The target is a polymerase nucleotidyl transferase domain-containing protein from Bacteroidota.

Target sequence: MKNIYIFGSVVRGEVDQYSDIDLLLITDEFTDNINANKYSIYTPERIKELYIEGNPFAWHLYYESKIVYSSGQDFLIGLGKPAKYNNCKSDLIKFKKLFDDSIISIQSNDFSLIFDFAMIFLAIRNFATCYTLSFYTNPIFSRKAFERLYDYPLKLDERVKELLMMSRISSTRGINYDIKEEYLSLFNMEVQKIESWFNEILENYESRV

Starting minibinder sequence: RILFRRELPENVVLSLIDGELVVRAGSSPVAQAIASAIEQLIELSEDMSESEKLEYAENLAEEFSNARFLN

All structures and binding effects described here are computed predictions, and none has been measured.

The first mutant changes binder Asn59 to Leu, and predicted affinity is lower than for the starting design, which remains the incumbent. Asn59, in the second helix, rests against target Val68 and hydrogen bonds to its backbone. A leucine side chain cannot make that bond, which may explain the loss, but the mutant's placement is too uncertain for its contacts to be read.

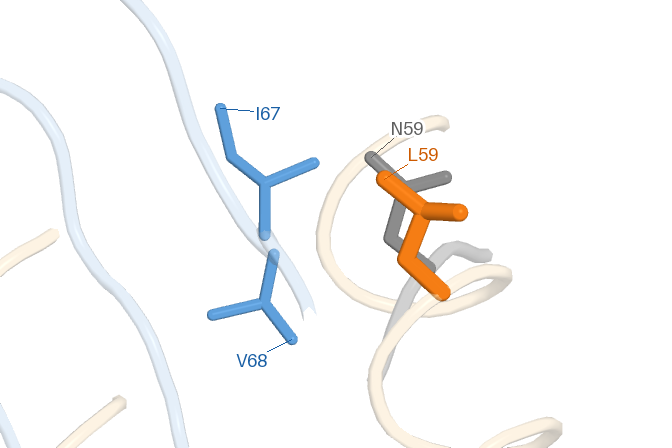
Binder Asn59 to Leu, with the old side chain in gray, the new one in orange, and target Ile67 and Val68 in blue. Each close-up shows one of several predicted models, with close polar atoms joined by dashes; a bond that most other predictions lack is treated as absent in the text.

Changing Gln40 to Ala, in the binder's first helix, improves the modelled interface greatly. Alanine gives up contact with target Leu23 but still meets Lys38 and Tyr39 and keeps the backbone hydrogen bond to Tyr39. Elsewhere, binder Phe64 gains contact with target Ile6, and binder Ala67 with target Val10. The smaller side chain may let the binder settle more closely onto this hydrophobic surface. This mutant becomes the incumbent.

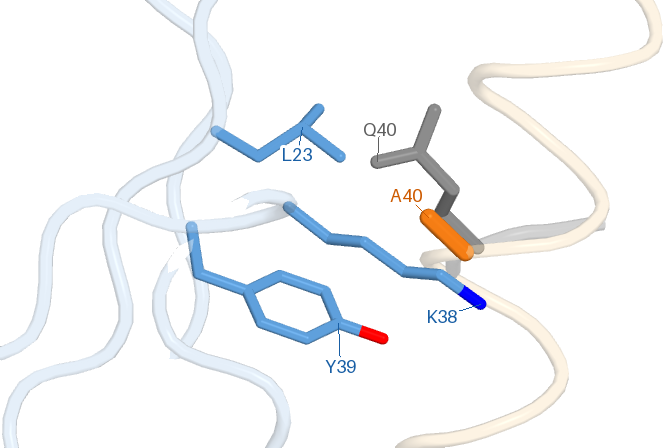
Binder Gln40 to Ala, beside target Leu23, Lys38 and Tyr39.

With Phe69 to Leu, in the binder's C-terminal loop, predicted affinity is much lower. Phe69 lies against target Val15, whereas the leucine meets Val10 and the whole binder shifts. Binder Pro29 moves from target Gln17 to Val15, and binder Val30 leaves target Asp16 and Gln17. New contacts from the first helix to target Ile21 and Val68 apparently do not compensate, so the cost may lie in the rearrangement. Phe69 stays.

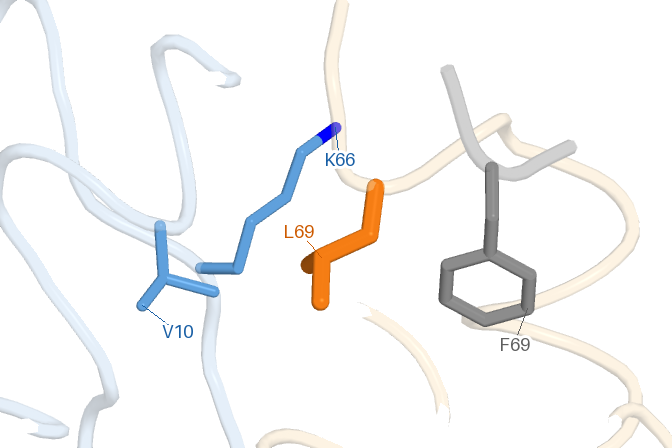
Binder Phe69 to Leu, with the old binder overlaid on the new pose, near target Val10 and Lys66.

Substituting Ala33 to Arg in the binder's first helix gives higher predicted affinity. Alanine only grazes target Ile21, while arginine reaches along Gln17 and hydrogen bonds to the backbone of Ser19 in the same target loop. These gains seem to outweigh the nearby positive charge of target Arg173. Arg33 joins Ala40 in the incumbent.

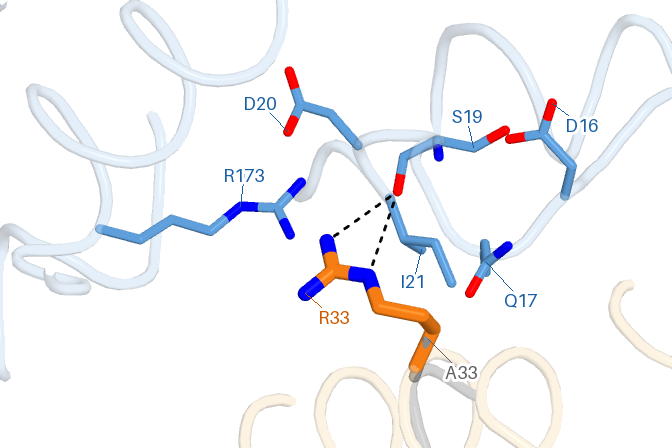
Binder Ala33 to Arg, among target Asp16, Gln17, Ser19, Asp20, Ile21 and Arg173.

The next mutant takes binder Leu44 to Val, and the modelled interface deteriorates sharply. Both residues, late in the first helix, touch target Ile4 and Tyr39 and make a backbone hydrogen bond to Lys2, so the local contacts explain little. Nearby, binder Leu41 gains a backbone hydrogen bond to target Tyr39 but loses Ile6, and binder Glu43 loses its salt bridge to target Lys38. The shorter, beta-branched valine may change how the helix sits. Leu44 is retained.

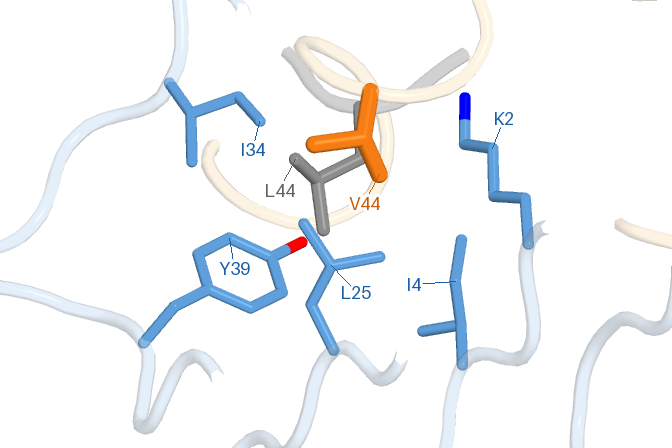
Binder Leu44 to Val, with target Lys2, Ile4, Leu25, Ile34 and Tyr39.

In the binder's second helix, Glu63 to Val improves the modelled interface. The incumbent's glutamate leans on target Lys66, with no salt bridge. Valine keeps that contact and adds target Ile6, suggesting that a nonpolar side chain suits this strand surface better. A salt bridge also appears between binder Arg33 and target Asp20. Val63 is carried forward with Arg33 and Ala40.

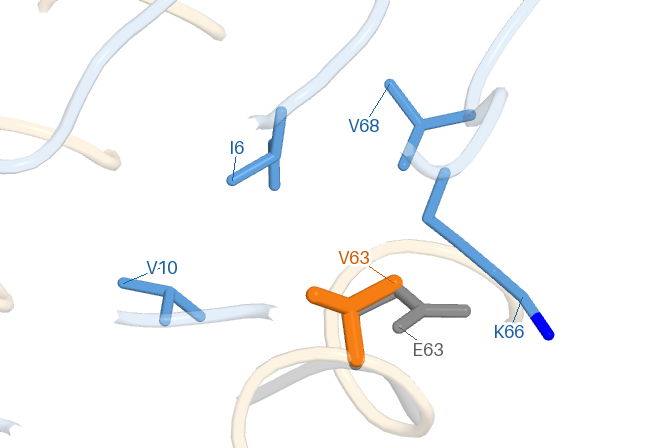
Binder Glu63 to Val, near target Ile6, Val10, Lys66 and Val68.

At the neighboring binder position, Phe64 to Leu lowers predicted affinity. The phenyl ring spans target Ile6, Val10 and Ile21, while leucine only brushes Ile6 and Val10. Binder Val30 also loses target Asp16, and binder Leu41 loses target Ile6. Leucine is hydrophobic but probably too small to cover this patch, and the incumbent stands.

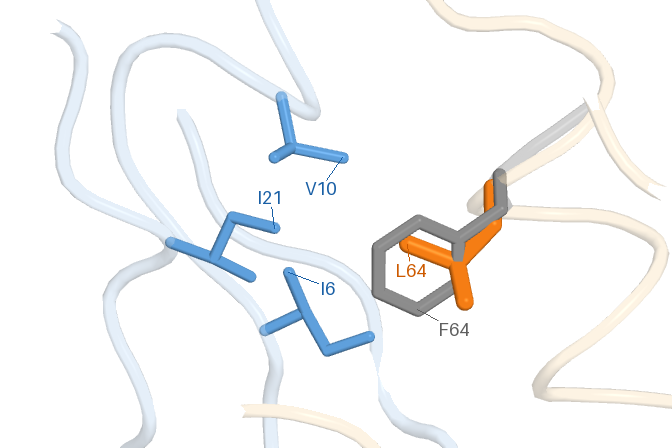
Binder Phe64 to Leu, facing target Ile6, Val10 and Ile21.

Changing Pro29 to Val, early in the binder's first helix, leaves predicted affinity about the same. Proline sits against target Gln17. Valine hardly reaches that residue, and binder Arg33 loses its contact there too. Packing against this polar loop side chain seems to contribute little. The incumbent keeps Pro29.

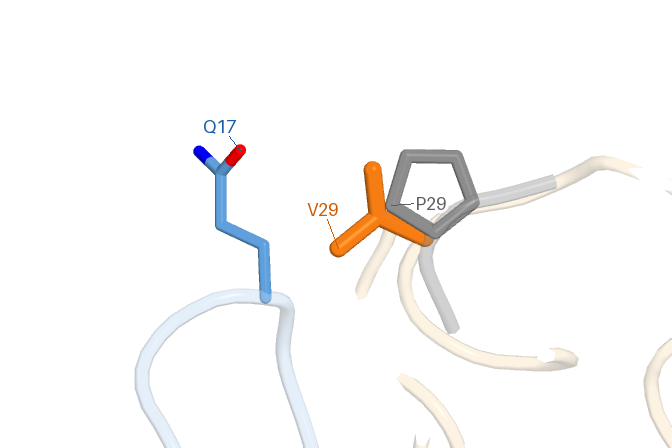
Binder Pro29 to Val, next to target Gln17.

When binder Tyr56 is changed to Val, predicted affinity falls steeply. From the second helix, tyrosine covers target Ile4, Val68 and Tyr69; valine keeps Val68 and Tyr69 but falls short of Ile4. Binder Ile34 picks up target Ile21, while binder Leu41 loses target Ile6 and binder Pro29 and Arg33 lose target Gln17. The ring's reach across the target's strands likely helps seat the whole binder, and Tyr56 stays.

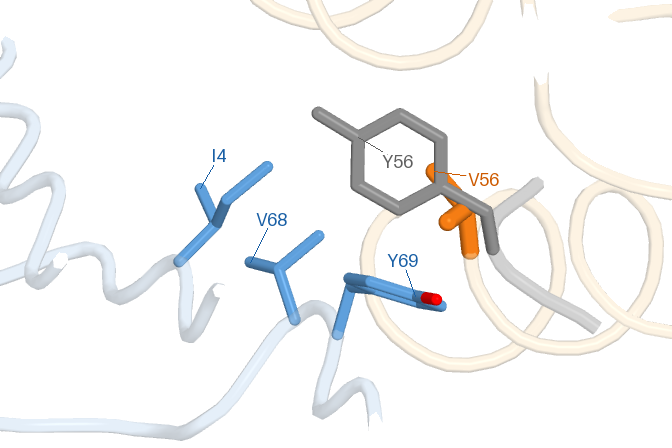
Binder Tyr56 to Val, with target Ile4, Val68 and Tyr69.

Ala67 to Tyr, in the binder's C-terminal loop, makes no clear difference to predicted affinity. Alanine touches target Val10, whereas tyrosine extends to Gly13 and Val15. Binder Phe69 moves from target Val15 to Asp16, binder Ile34 gains target Ile21, and binder Pro29 loses target Gln17. The larger residue appears to trade contacts without a net benefit, and it is not kept.

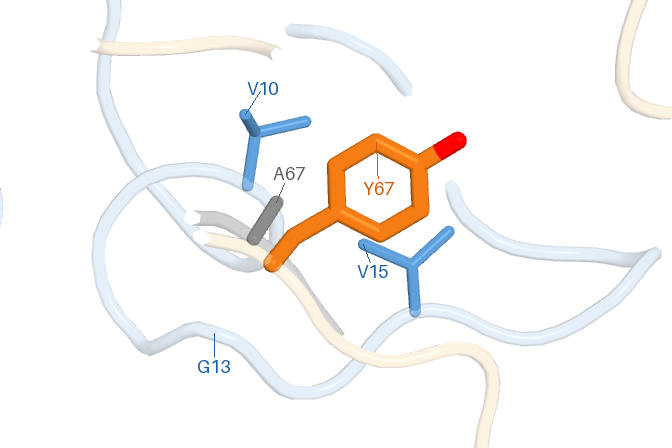
Binder Ala67 to Tyr, beside target Val10, Gly13 and Val15.

Returning binder Ala40 to Gln makes the modelled interface deteriorate. Glutamine regains target Leu23 and keeps the contacts with Lys38 and Tyr39, including the backbone hydrogen bond. The contacts alone do not explain the loss, but both directions of this substitution favor alanine, perhaps because it fits a tight space without burying a polar amide. Ala40 remains.

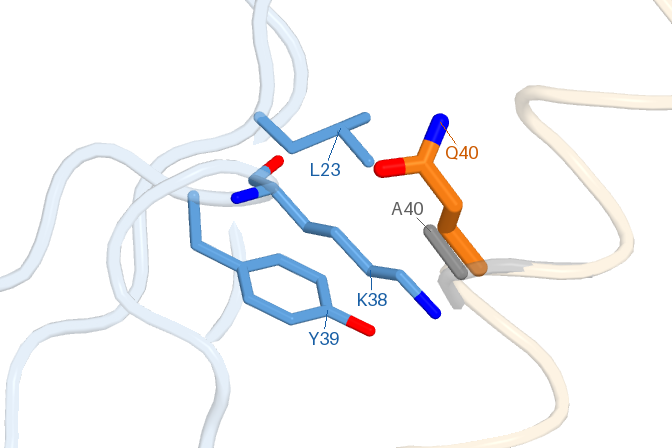
Binder Ala40 to Gln, near target Leu23, Lys38 and Tyr39.

With Glu43 to Gln in the binder's first helix, predicted affinity is essentially unchanged. Glutamate forms a salt bridge with target Lys38, while the neutral amide only skims Lys38 and Tyr39. The ion pair may be worth little, as is common where water competes for the charges. The incumbent retains Glu43.

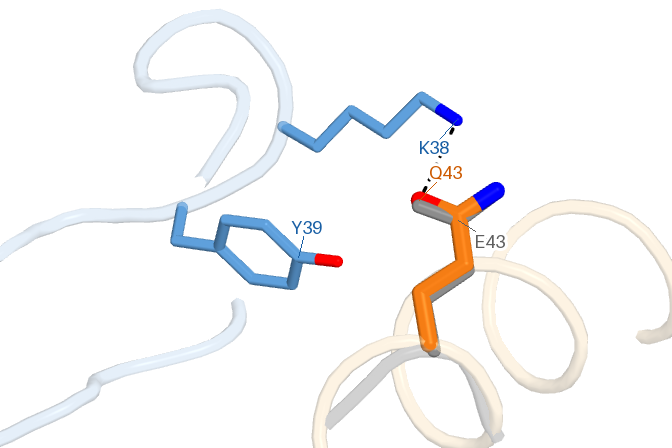
Binder Glu43 to Gln, alongside target Lys38 and Tyr39.

The mutant carrying binder Pro29 to Ile is about level with the incumbent in predicted affinity. Like valine, isoleucine makes only glancing contact with target Gln17, and binder Arg33 again comes away from that residue. The agreement suggests a position that tolerates branched hydrophobic side chains without benefiting from them. Pro29 stays.

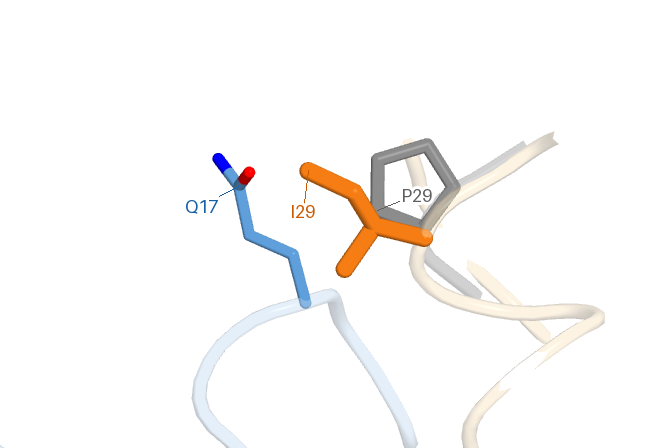
Binder Pro29 to Ile, beside target Gln17.

Near the binder's C-terminus, Leu70 to Asp has little effect on predicted affinity. Leucine's contact with target Glu14 disappears, but the hydrogen bond between the binder's backbone and that of target Val15 persists. A contribution made mainly through the main chain would explain why such different side chains fare alike. The substitution is not adopted.

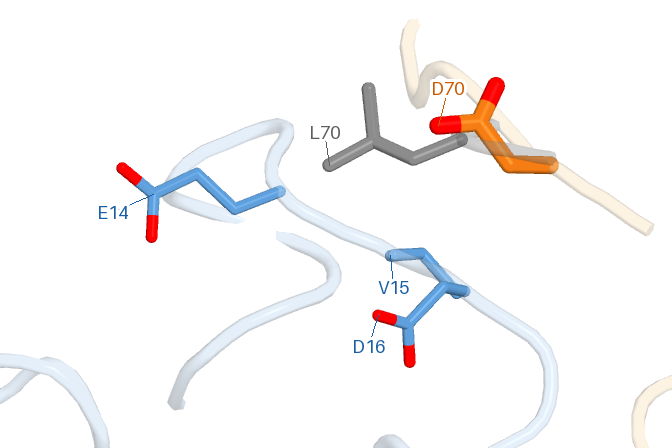
Binder Leu70 to Asp, with target Glu14, Val15 and Asp16.

Taking Ala37 to Leu in the binder's first helix gives lower predicted affinity. Either residue contacts target Ile21, but with leucine present, binder Phe64 no longer does. Binder Arg33 also loses its salt bridge to target Asp20, and binder Val30 loses target Gln17. The added bulk plausibly props the binder away from this loop, so Ala37 is kept.

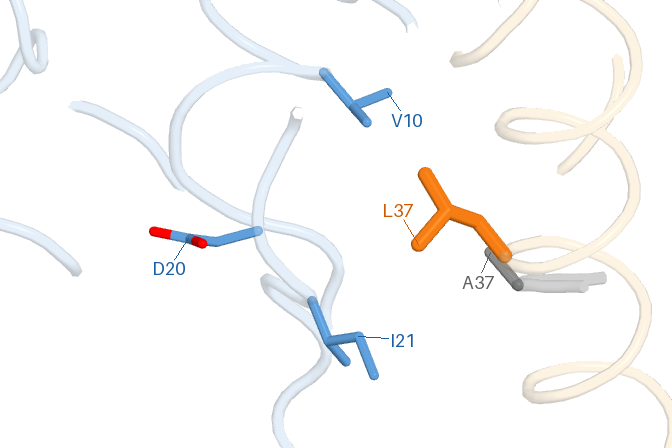
Binder Ala37 to Leu, near target Val10, Asp20 and Ile21.

On changing binder Leu44 to Glu, the modelled interface deteriorates severely. In the incumbent, leucine nestles among target Ile4, Ile34 and Tyr39, with a backbone hydrogen bond to Lys2. Glutamate keeps Ile4, hydrogen bonds to Tyr39 and forms a salt bridge with Lys2, but binder Asp47 loses its own bridge to that lysine. Binder Ala40 stops packing against target Tyr39, and binder Leu41 exchanges target Ile6 for Val68. Placing a charge in this hydrophobic site probably costs more than the new polar bonds return. Leu44 remains.

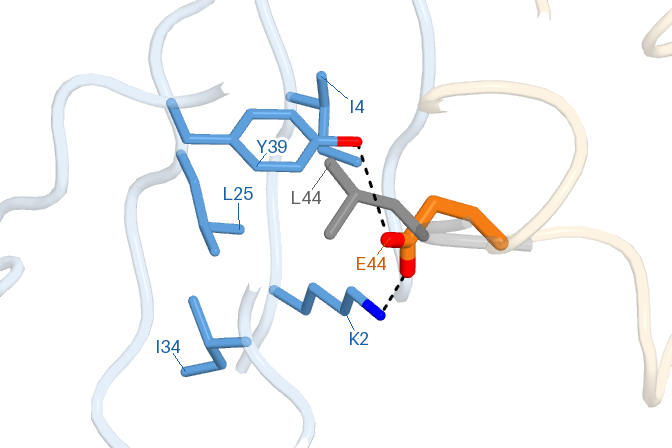
Binder Leu44 to Glu, among target Lys2, Ile4, Leu25, Ile34 and Tyr39.

Binder Phe69 to Leu, now made with Arg33 and Val63 present, leaves predicted affinity about where it is. Leucine keeps only a trace of the ring's contact with target Val15, and binder Ala67 loses target Val10. The earlier shift in pose is not seen, possibly because the intervening substitutions steady the binder, although their roles cannot be separated. The incumbent is unchanged.

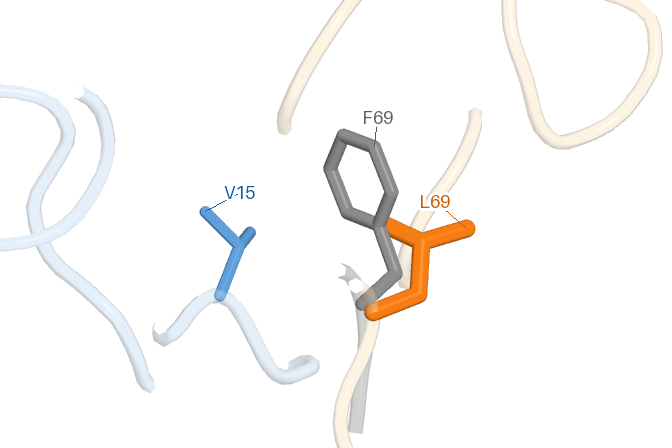
Binder Phe69 to Leu, next to target Val15.

The best design of the series combines Ala33 to Arg, Gln40 to Ala and Glu63 to Val. Its predicted affinity is much higher than that of the starting design, and its interface is modelled with confidence.

Final minibinder sequence: RILFRRELPENVVLSLIDGELVVRAGSSPVAQRIASAIEALIELSEDMSESEKLEYAENLAEVFSNARFLN

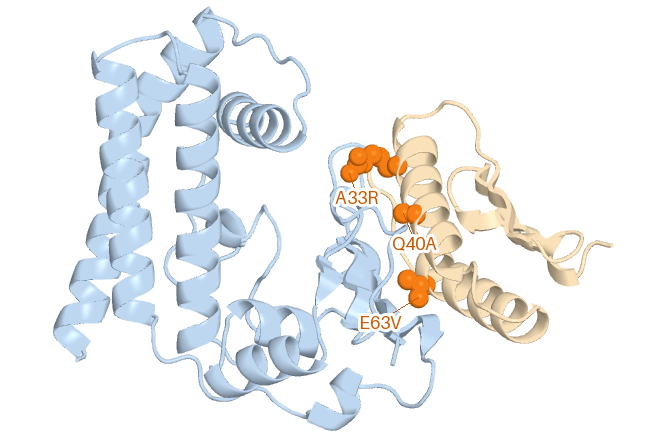
The whole final complex, with the target in pale blue, the binder in pale orange, and the side chains that differ from the start as orange spheres.

The predictions favor a binder that covers the hydrophobic face of the target's strands with large, mostly nonpolar side chains. Binder Leu44 meets target Ile4, Ile34 and Tyr39; binder Tyr56 spans target Ile4, Val68 and Tyr69; and binder Phe64 covers target Ile6, Val10 and Ile21. Beside them, valine is preferred to glutamate at binder position 63. Where the first helix passes the target at positions 37 and 40, alanine does better than the larger residues tried.

The favored polar residues reach the target's backbone: binder Arg33 bonds to target Ser19 and also pairs with Asp20, and, less certainly, binder Asn59 contributes through its bond to target Val68. Binder positions 29, 43, 67 and 70 tolerate the substitutions tried, while phenylalanine is the safer choice at 69, where the effect of leucine depends on the rest of the sequence. The predictions argue against shrinking the side chains at 44, 56 or 64, putting a negative charge at 44, or adding bulk at 37 or 40.